Student: This site on Cys-tRNA(Pro)/Cys-tRNA(Cys) deacylase mixes greasy side chains with charged ones and exposed backbone. How can a minibinder cover the oily parts while satisfying the polar groups?

The target is: MAKTTQATRFLDKAGIAYTIQQYDYDPNAFKVGLQAAAAIGEPADRVLKTLMAEVDGKPVCAVVPSNAEVSMKKLAAAVHGKHAHMLDVPAAERLSGYHVGGISPFGQRKRVPVVFEEKALAEPYVIMNGGQRGLQVKLAPADAVKALGAATASVIA

The starting binder is: MTEEEELKYMKEGVKIVFEPWKTDSIEETARKNGLTLEEFKIVYSWHWYYDAGTDDPIIDIYERKLLKLLRRVRR

Tutor: By matching side chains to each patch. Nothing here was made or tested, so all structures and outcomes are computed. We compare each design with the best so far, the reference.

Student: What does K11Q/Y44R/Y50F do to the starting binder?

Tutor: Predicted affinity is higher, and this becomes the reference. In helix 1, Q11 still touches target F30. In helix 3, F50 keeps tyrosine's contacts with target F30 and K31, so the hydroxyl seems dispensable, while R44 only grazes target V89 and E93. Binder residues 15, 16 and 18 gain contacts around target P27 and N28. No single substitution can take the credit.

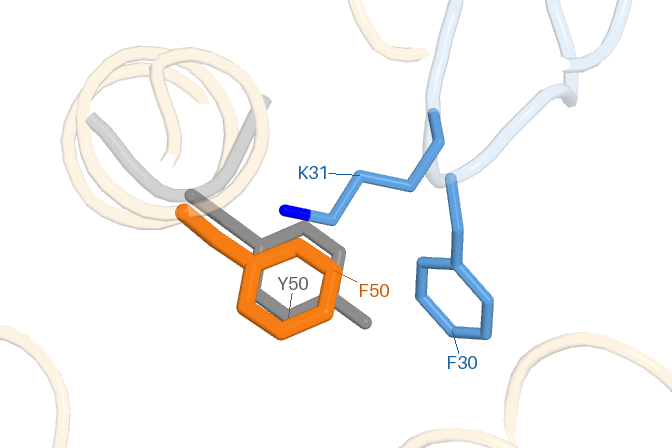
Y50F beside target F30 and K31, with the old side chain gray, the new one orange and target residues blue. In every panel, a dashed line is a polar contact in that particular model; the text counts only contacts that most of the models share.

Student: And Q11V/F50W/A52Y?

Tutor: It is predicted to bind much more weakly. V11 still meets target F30, but W50 loses the backbone hydrogen bond to target K31. Y52, in helix 3, adds contacts with target T50, yet the gains around P27 and N28 disappear. The larger rings may shift the binder.

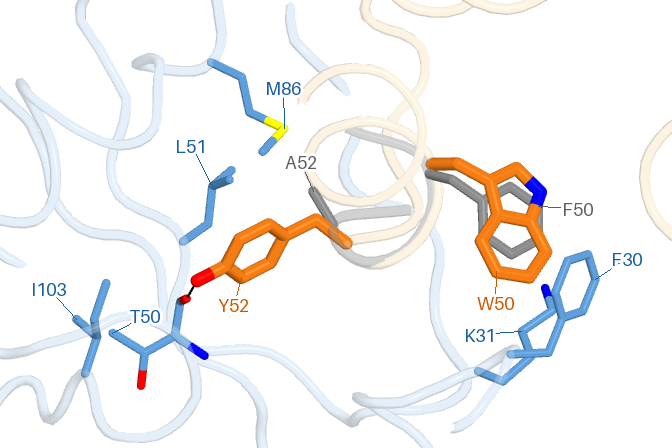
A52Y and F50W with target F30, K31, T50, L51 and M86.

Student: What about L7F/F18D/D55F?

Tutor: Predicted affinity is far lower, and no reliable complex emerges. In the reference, binder F18 lies along target residues 27 to 30, and loop residue D55 hydrogen-bonds to the backbone of target V70 and M72. Either swap between ring and charge could be disruptive; L7 had no lasting contact.

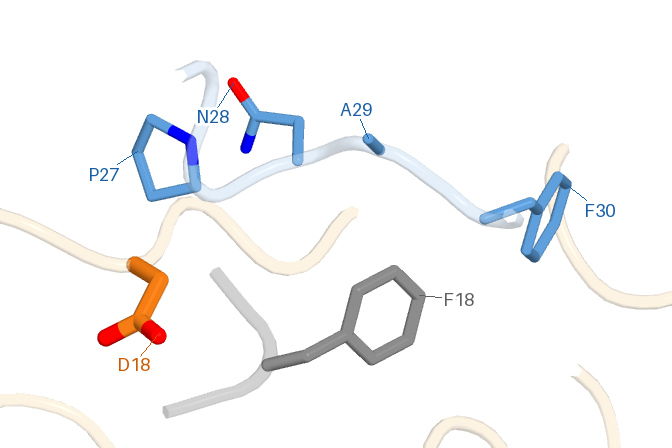
F18D laid onto the earlier pose, near target P27, N28, A29 and F30.

Student: How does K8E/D56S fare?

Tutor: It is expected to reduce affinity. Position 8 has no stable contact either way. Binder D56 rested against target M72, H85 and M86 and hydrogen-bonded to the M86 backbone; serine merely brushes M72, perhaps being too short.

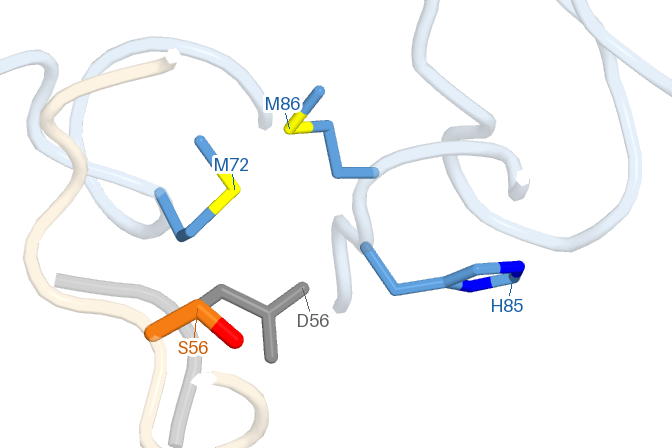
D56S with target M72, H85 and M86.

Student: And L7E/S45Q?

Tutor: This design is predicted to bind more tightly and becomes the reference. Neither old residue held a steady contact. Now E7 meets target F30, while Q45, in helix 3, reaches target D88 and V89 and hydrogen-bonds to the V89 backbone, plausibly thanks to its longer side chain. The binder's loop also resettles: V17, P20 and W21 gain target Y25, H99 and Q132, respectively, as F18 leaves P27 and N28.

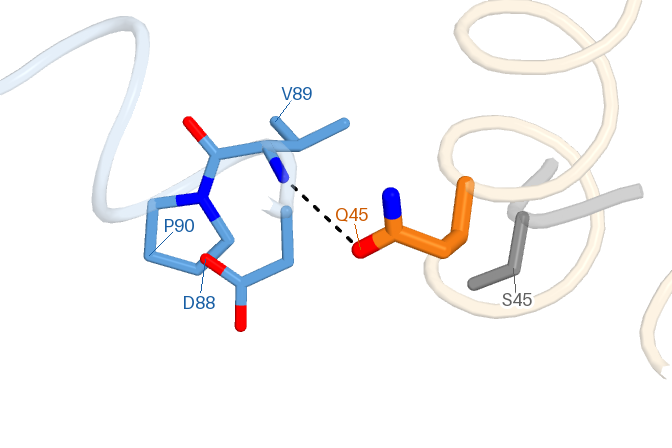
S45Q with target D88, V89 and P90.

Student: What happens with Q11K/R44Y?

Tutor: Predicted affinity drops sharply. Both substitutions restore starting residues. K11 still touches target F30, but the reference's R44 forms a salt bridge with target E93, which tyrosine trades for contact with V89. Losing that charge pair is a likely cost, though the binder's new loop contacts vanish too.

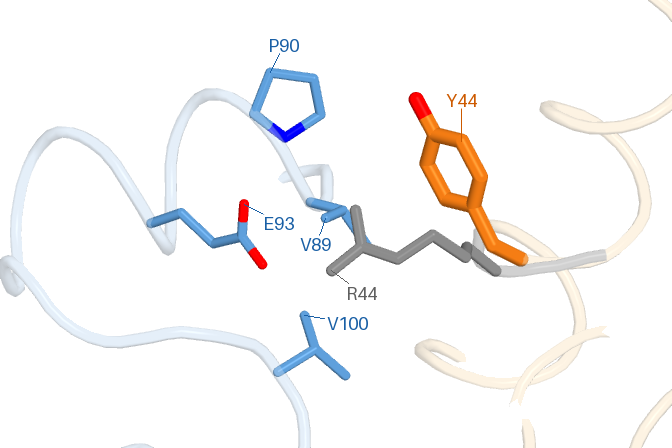
R44Y with target V89, P90, E93 and V100.

Student: How about V14I/F18W?

Tutor: The pair is expected to reduce affinity. I14 hardly reaches target F30, which valine sat against. W18 finds target V32, but binder V17 loses target Y25, so the extra bulk may rearrange contacts more than it adds to them.

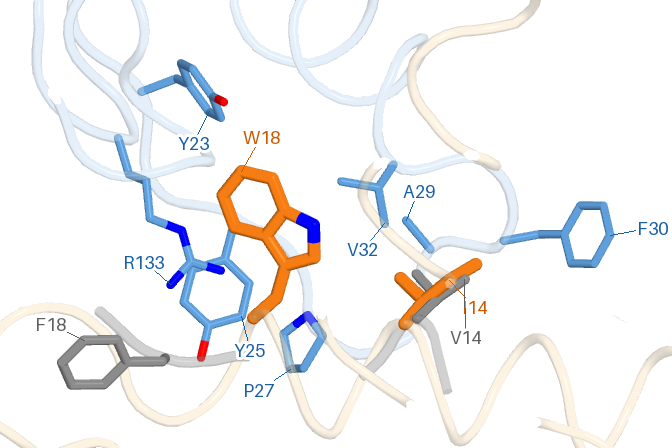
V14I and F18W with target Y25, P27, F30, V32 and R133.

Student: And V17I/F18Y, in the binder's loop?

Tutor: Predicted affinity is lower. Y18 picks up target P27, but I17 loses valine's contacts with target Y25 and R133. Even similar hydrophobic residues may not be interchangeable here.

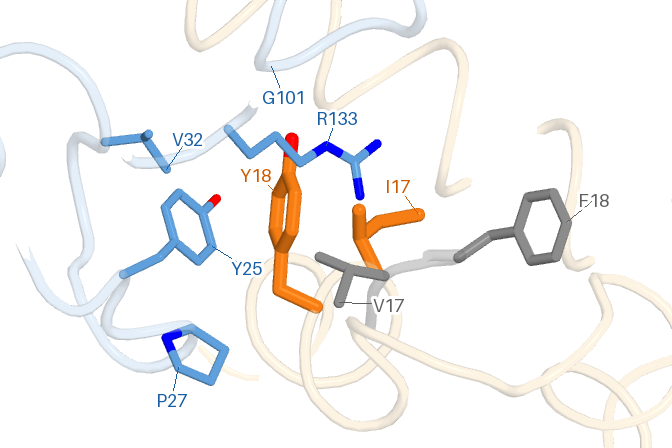
F18Y and V17I, with the old binder laid onto the new pose, near target Y25, P27 and R133.

Student: What does K15Y/F18V do?

Tutor: It is predicted to bind far more weakly. Binder K15, in helix 1, lay against target P27 and N28 and hydrogen-bonded to N28. Neither new residue holds a contact. Since F18 only skimmed target R133, losing the flexible, polar lysine seems the likelier cause.

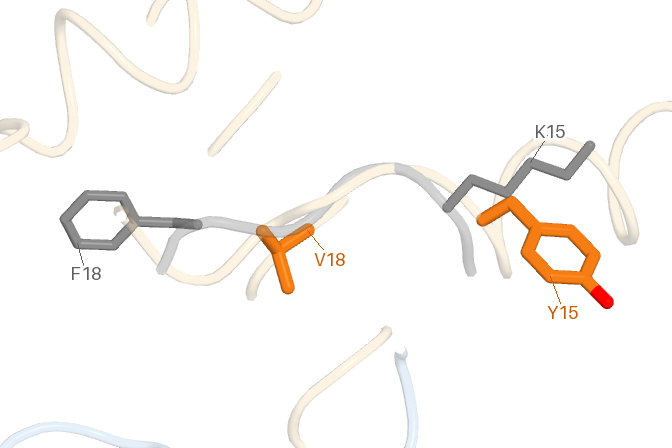
K15Y and F18V, with the old binder laid onto the new pose and no target residue close enough to draw.

Student: And V17L/Y49K/D55E?

Tutor: A large loss of affinity is predicted, with no dependable binding pose. Lysine replaces a ring that lay against target M86, and glutamate lengthens an acid already near target E69. Either could hurt, as could altering V17, but the cause stays unresolved.

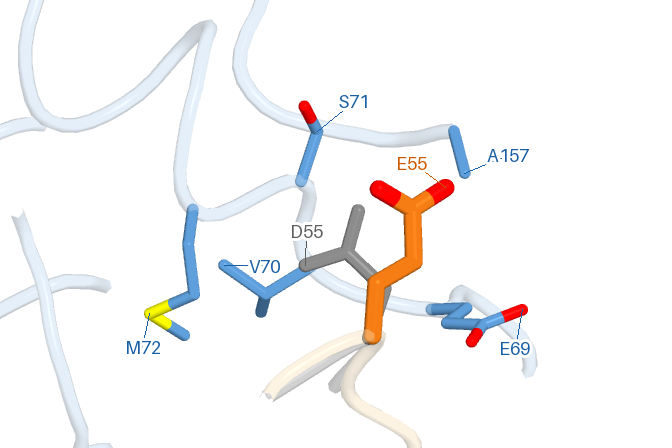
D55E with target E69, V70, S71 and M72.

Student: What about K15I/A52Y/G53N?

Tutor: These are expected to reduce affinity greatly. N53 keeps glycine's backbone hydrogen bond with target V70 and adds contact with E69, and Y52 again reaches target T50. However, I15 loses target P27 and N28, and binder R44 loses its salt bridge. Local gains may come at the expense of the overall fit.

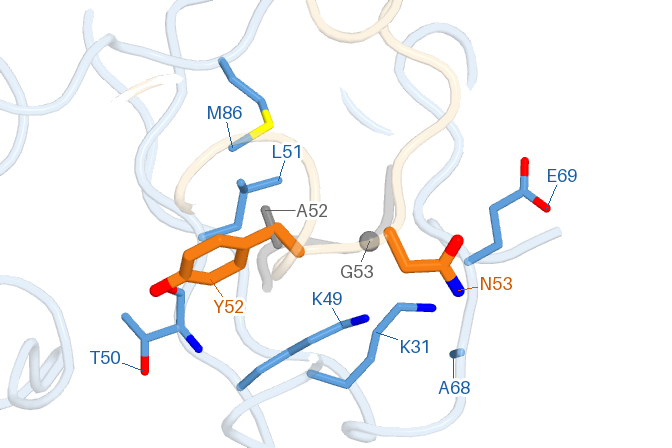
A52Y and G53N with target K49, T50, L51, E69 and M86.

Student: How does G53P/D55I turn out?

Tutor: Predicted affinity is much lower, and the binder cannot be placed with confidence. Both original residues pair with the backbone of target V70. Proline lacks an amide hydrogen and restricts backbone shape, so it may break that pairing, though isoleucine could contribute.

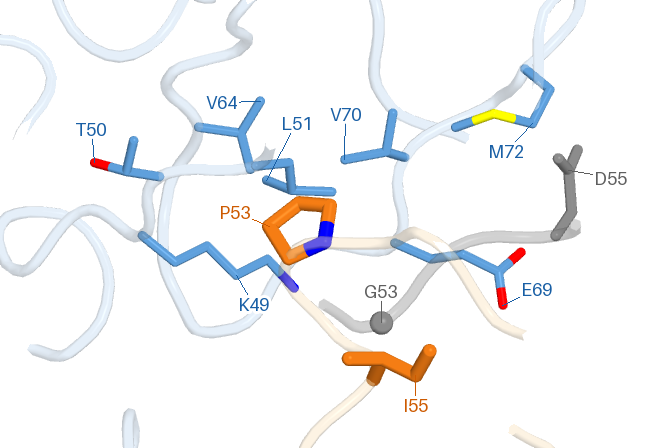
G53P and D55I laid onto the earlier pose, near target E69, V70 and M72.

Student: And W21E/D55S?

Tutor: The design is predicted to bind much more weakly. S55 keeps the hydrogen bonds to target V70 and M72 and removes the like charge near E69, but loses contact with S71. E21 scarcely meets target R133, whereas tryptophan covered Q132 and R133. A broad ring may serve better there than an opposite charge.

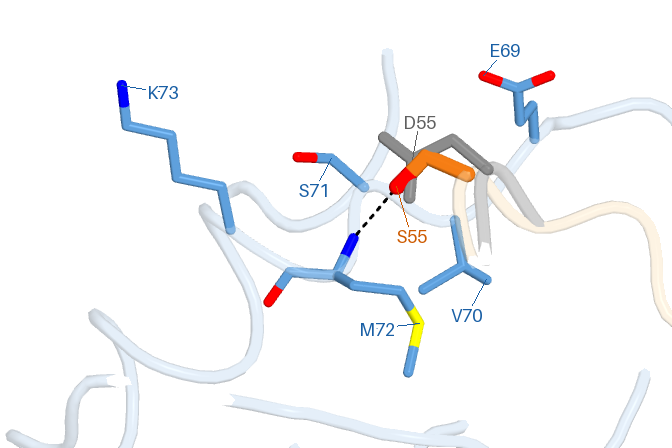
D55S with target E69, V70, S71 and M72.

Student: What comes of V14W/F50W?

Tutor: Affinity is predicted to fall. W14 only grazes target Y25, P27 and F30, while W50 leaves target F30 and K31 for V32. The smaller originals seem to fit around F30 better.

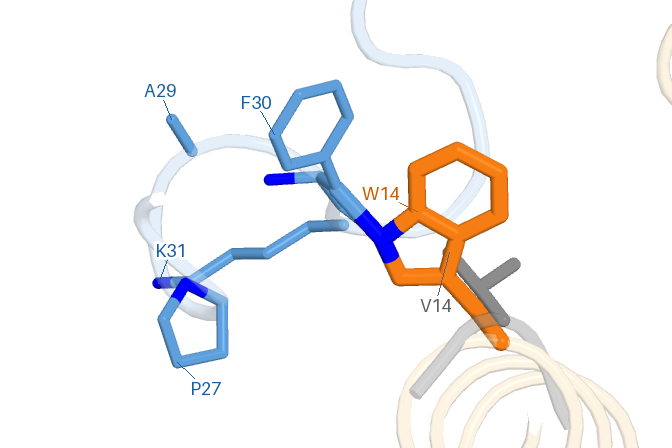
V14W with target P27, A29, F30 and K31.

Student: And K15L/G53I/D56R?

Tutor: Predicted affinity is far lower, with no trustworthy pose to inspect. Leucine cannot make lysine's side-chain hydrogen bond, isoleucine adds bulk where the binder's backbone meets target V70, and arginine reverses the charge beside target H85 and M86. Any of these might contribute.

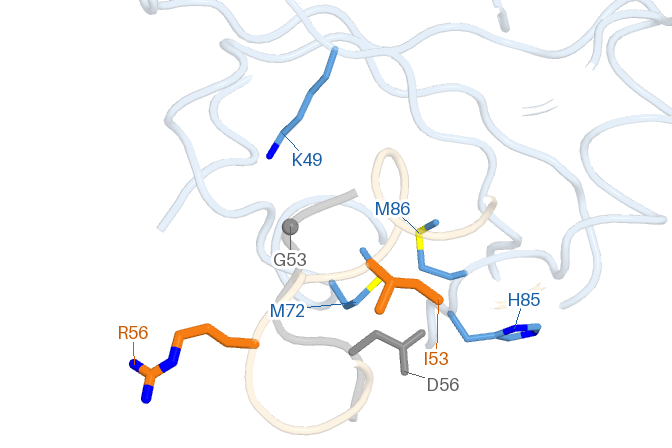
G53I and D56R laid onto the earlier pose, near target K49, M72, H85 and M86.

Student: What about E7S/M10Y/Q11N, in helix 1?

Tutor: This is expected to reduce affinity substantially. All three originals touch target F30, and none of the replacements does so steadily. Long, flexible side chains probably wrap that ring better than short or rigid ones.

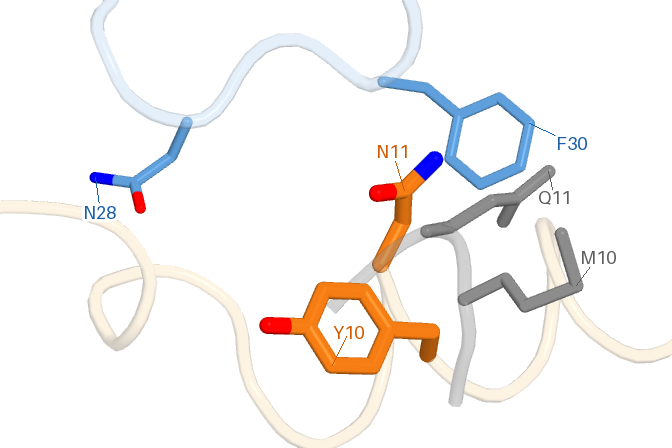
Q11N and M10Y with target N28 and F30.

Student: And K15D/A52Y?

Tutor: Much weaker binding is predicted. D15 loses the hydrogen bond to target N28 and only brushes it. Y52 again adds target T50, while binder Q11, V17 and P20 lose contacts. Every design with A52Y fares poorly, although it never appears alone.

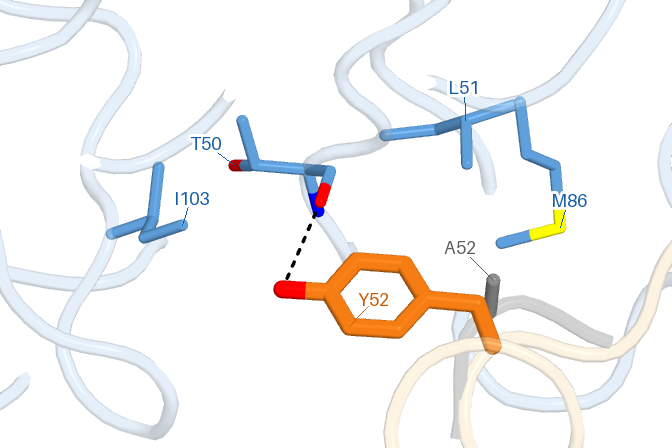
A52Y with target T50, L51, M86 and I103.

Student: Which design is best overall?

Tutor: The one carrying L7E/K11Q/Y44R/S45Q/Y50F. Its predicted affinity is far higher than the starting binder's, and its interface is modelled with confidence.

Its sequence is: MTEEEEEKYMQEGVKIVFEPWKTDSIEETARKNGLTLEEFKIVRQWHWYFDAGTDDPIIDIYERKLLKLLRRVRR

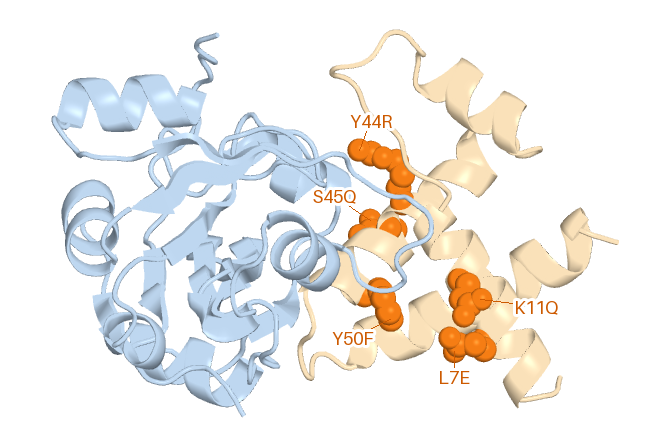
The whole final complex, with the target pale blue, the binder pale orange and side chains that differ from the start as orange spheres.

Student: So what does this target want from a binder?

Tutor: The predictions favor a hydrophobic center with well-placed polar groups around it. Binder W48, never substituted, nestles among target residues including L51, M86, V100 and I103, with Y49 also against M86. Nearby, they favor a positive R44 opposite target E93 and a long, polar Q45 reaching the V89 backbone.

Binder residues 52 to 56 hydrogen-bond to target K49, V70, M72 and M86, mostly through backbone groups. The predictions prefer small residues at 52 and 53 and aspartates at 55 and 56, despite target E69 nearby.

Around target F30, they favor flexible E7, M10 and Q11, compact V14 and phenylalanine at 50. Binder K15 supplies a hydrogen bond to target N28, while V17 and W21 offer hydrophobic surfaces to target Y25, Q132 and R133.

They argue against extra bulk at binder positions 14, 50, 52 and 53, and against replacing K15, F18 or D55. Because substitutions always came in groups, each of these preferences remains an inference.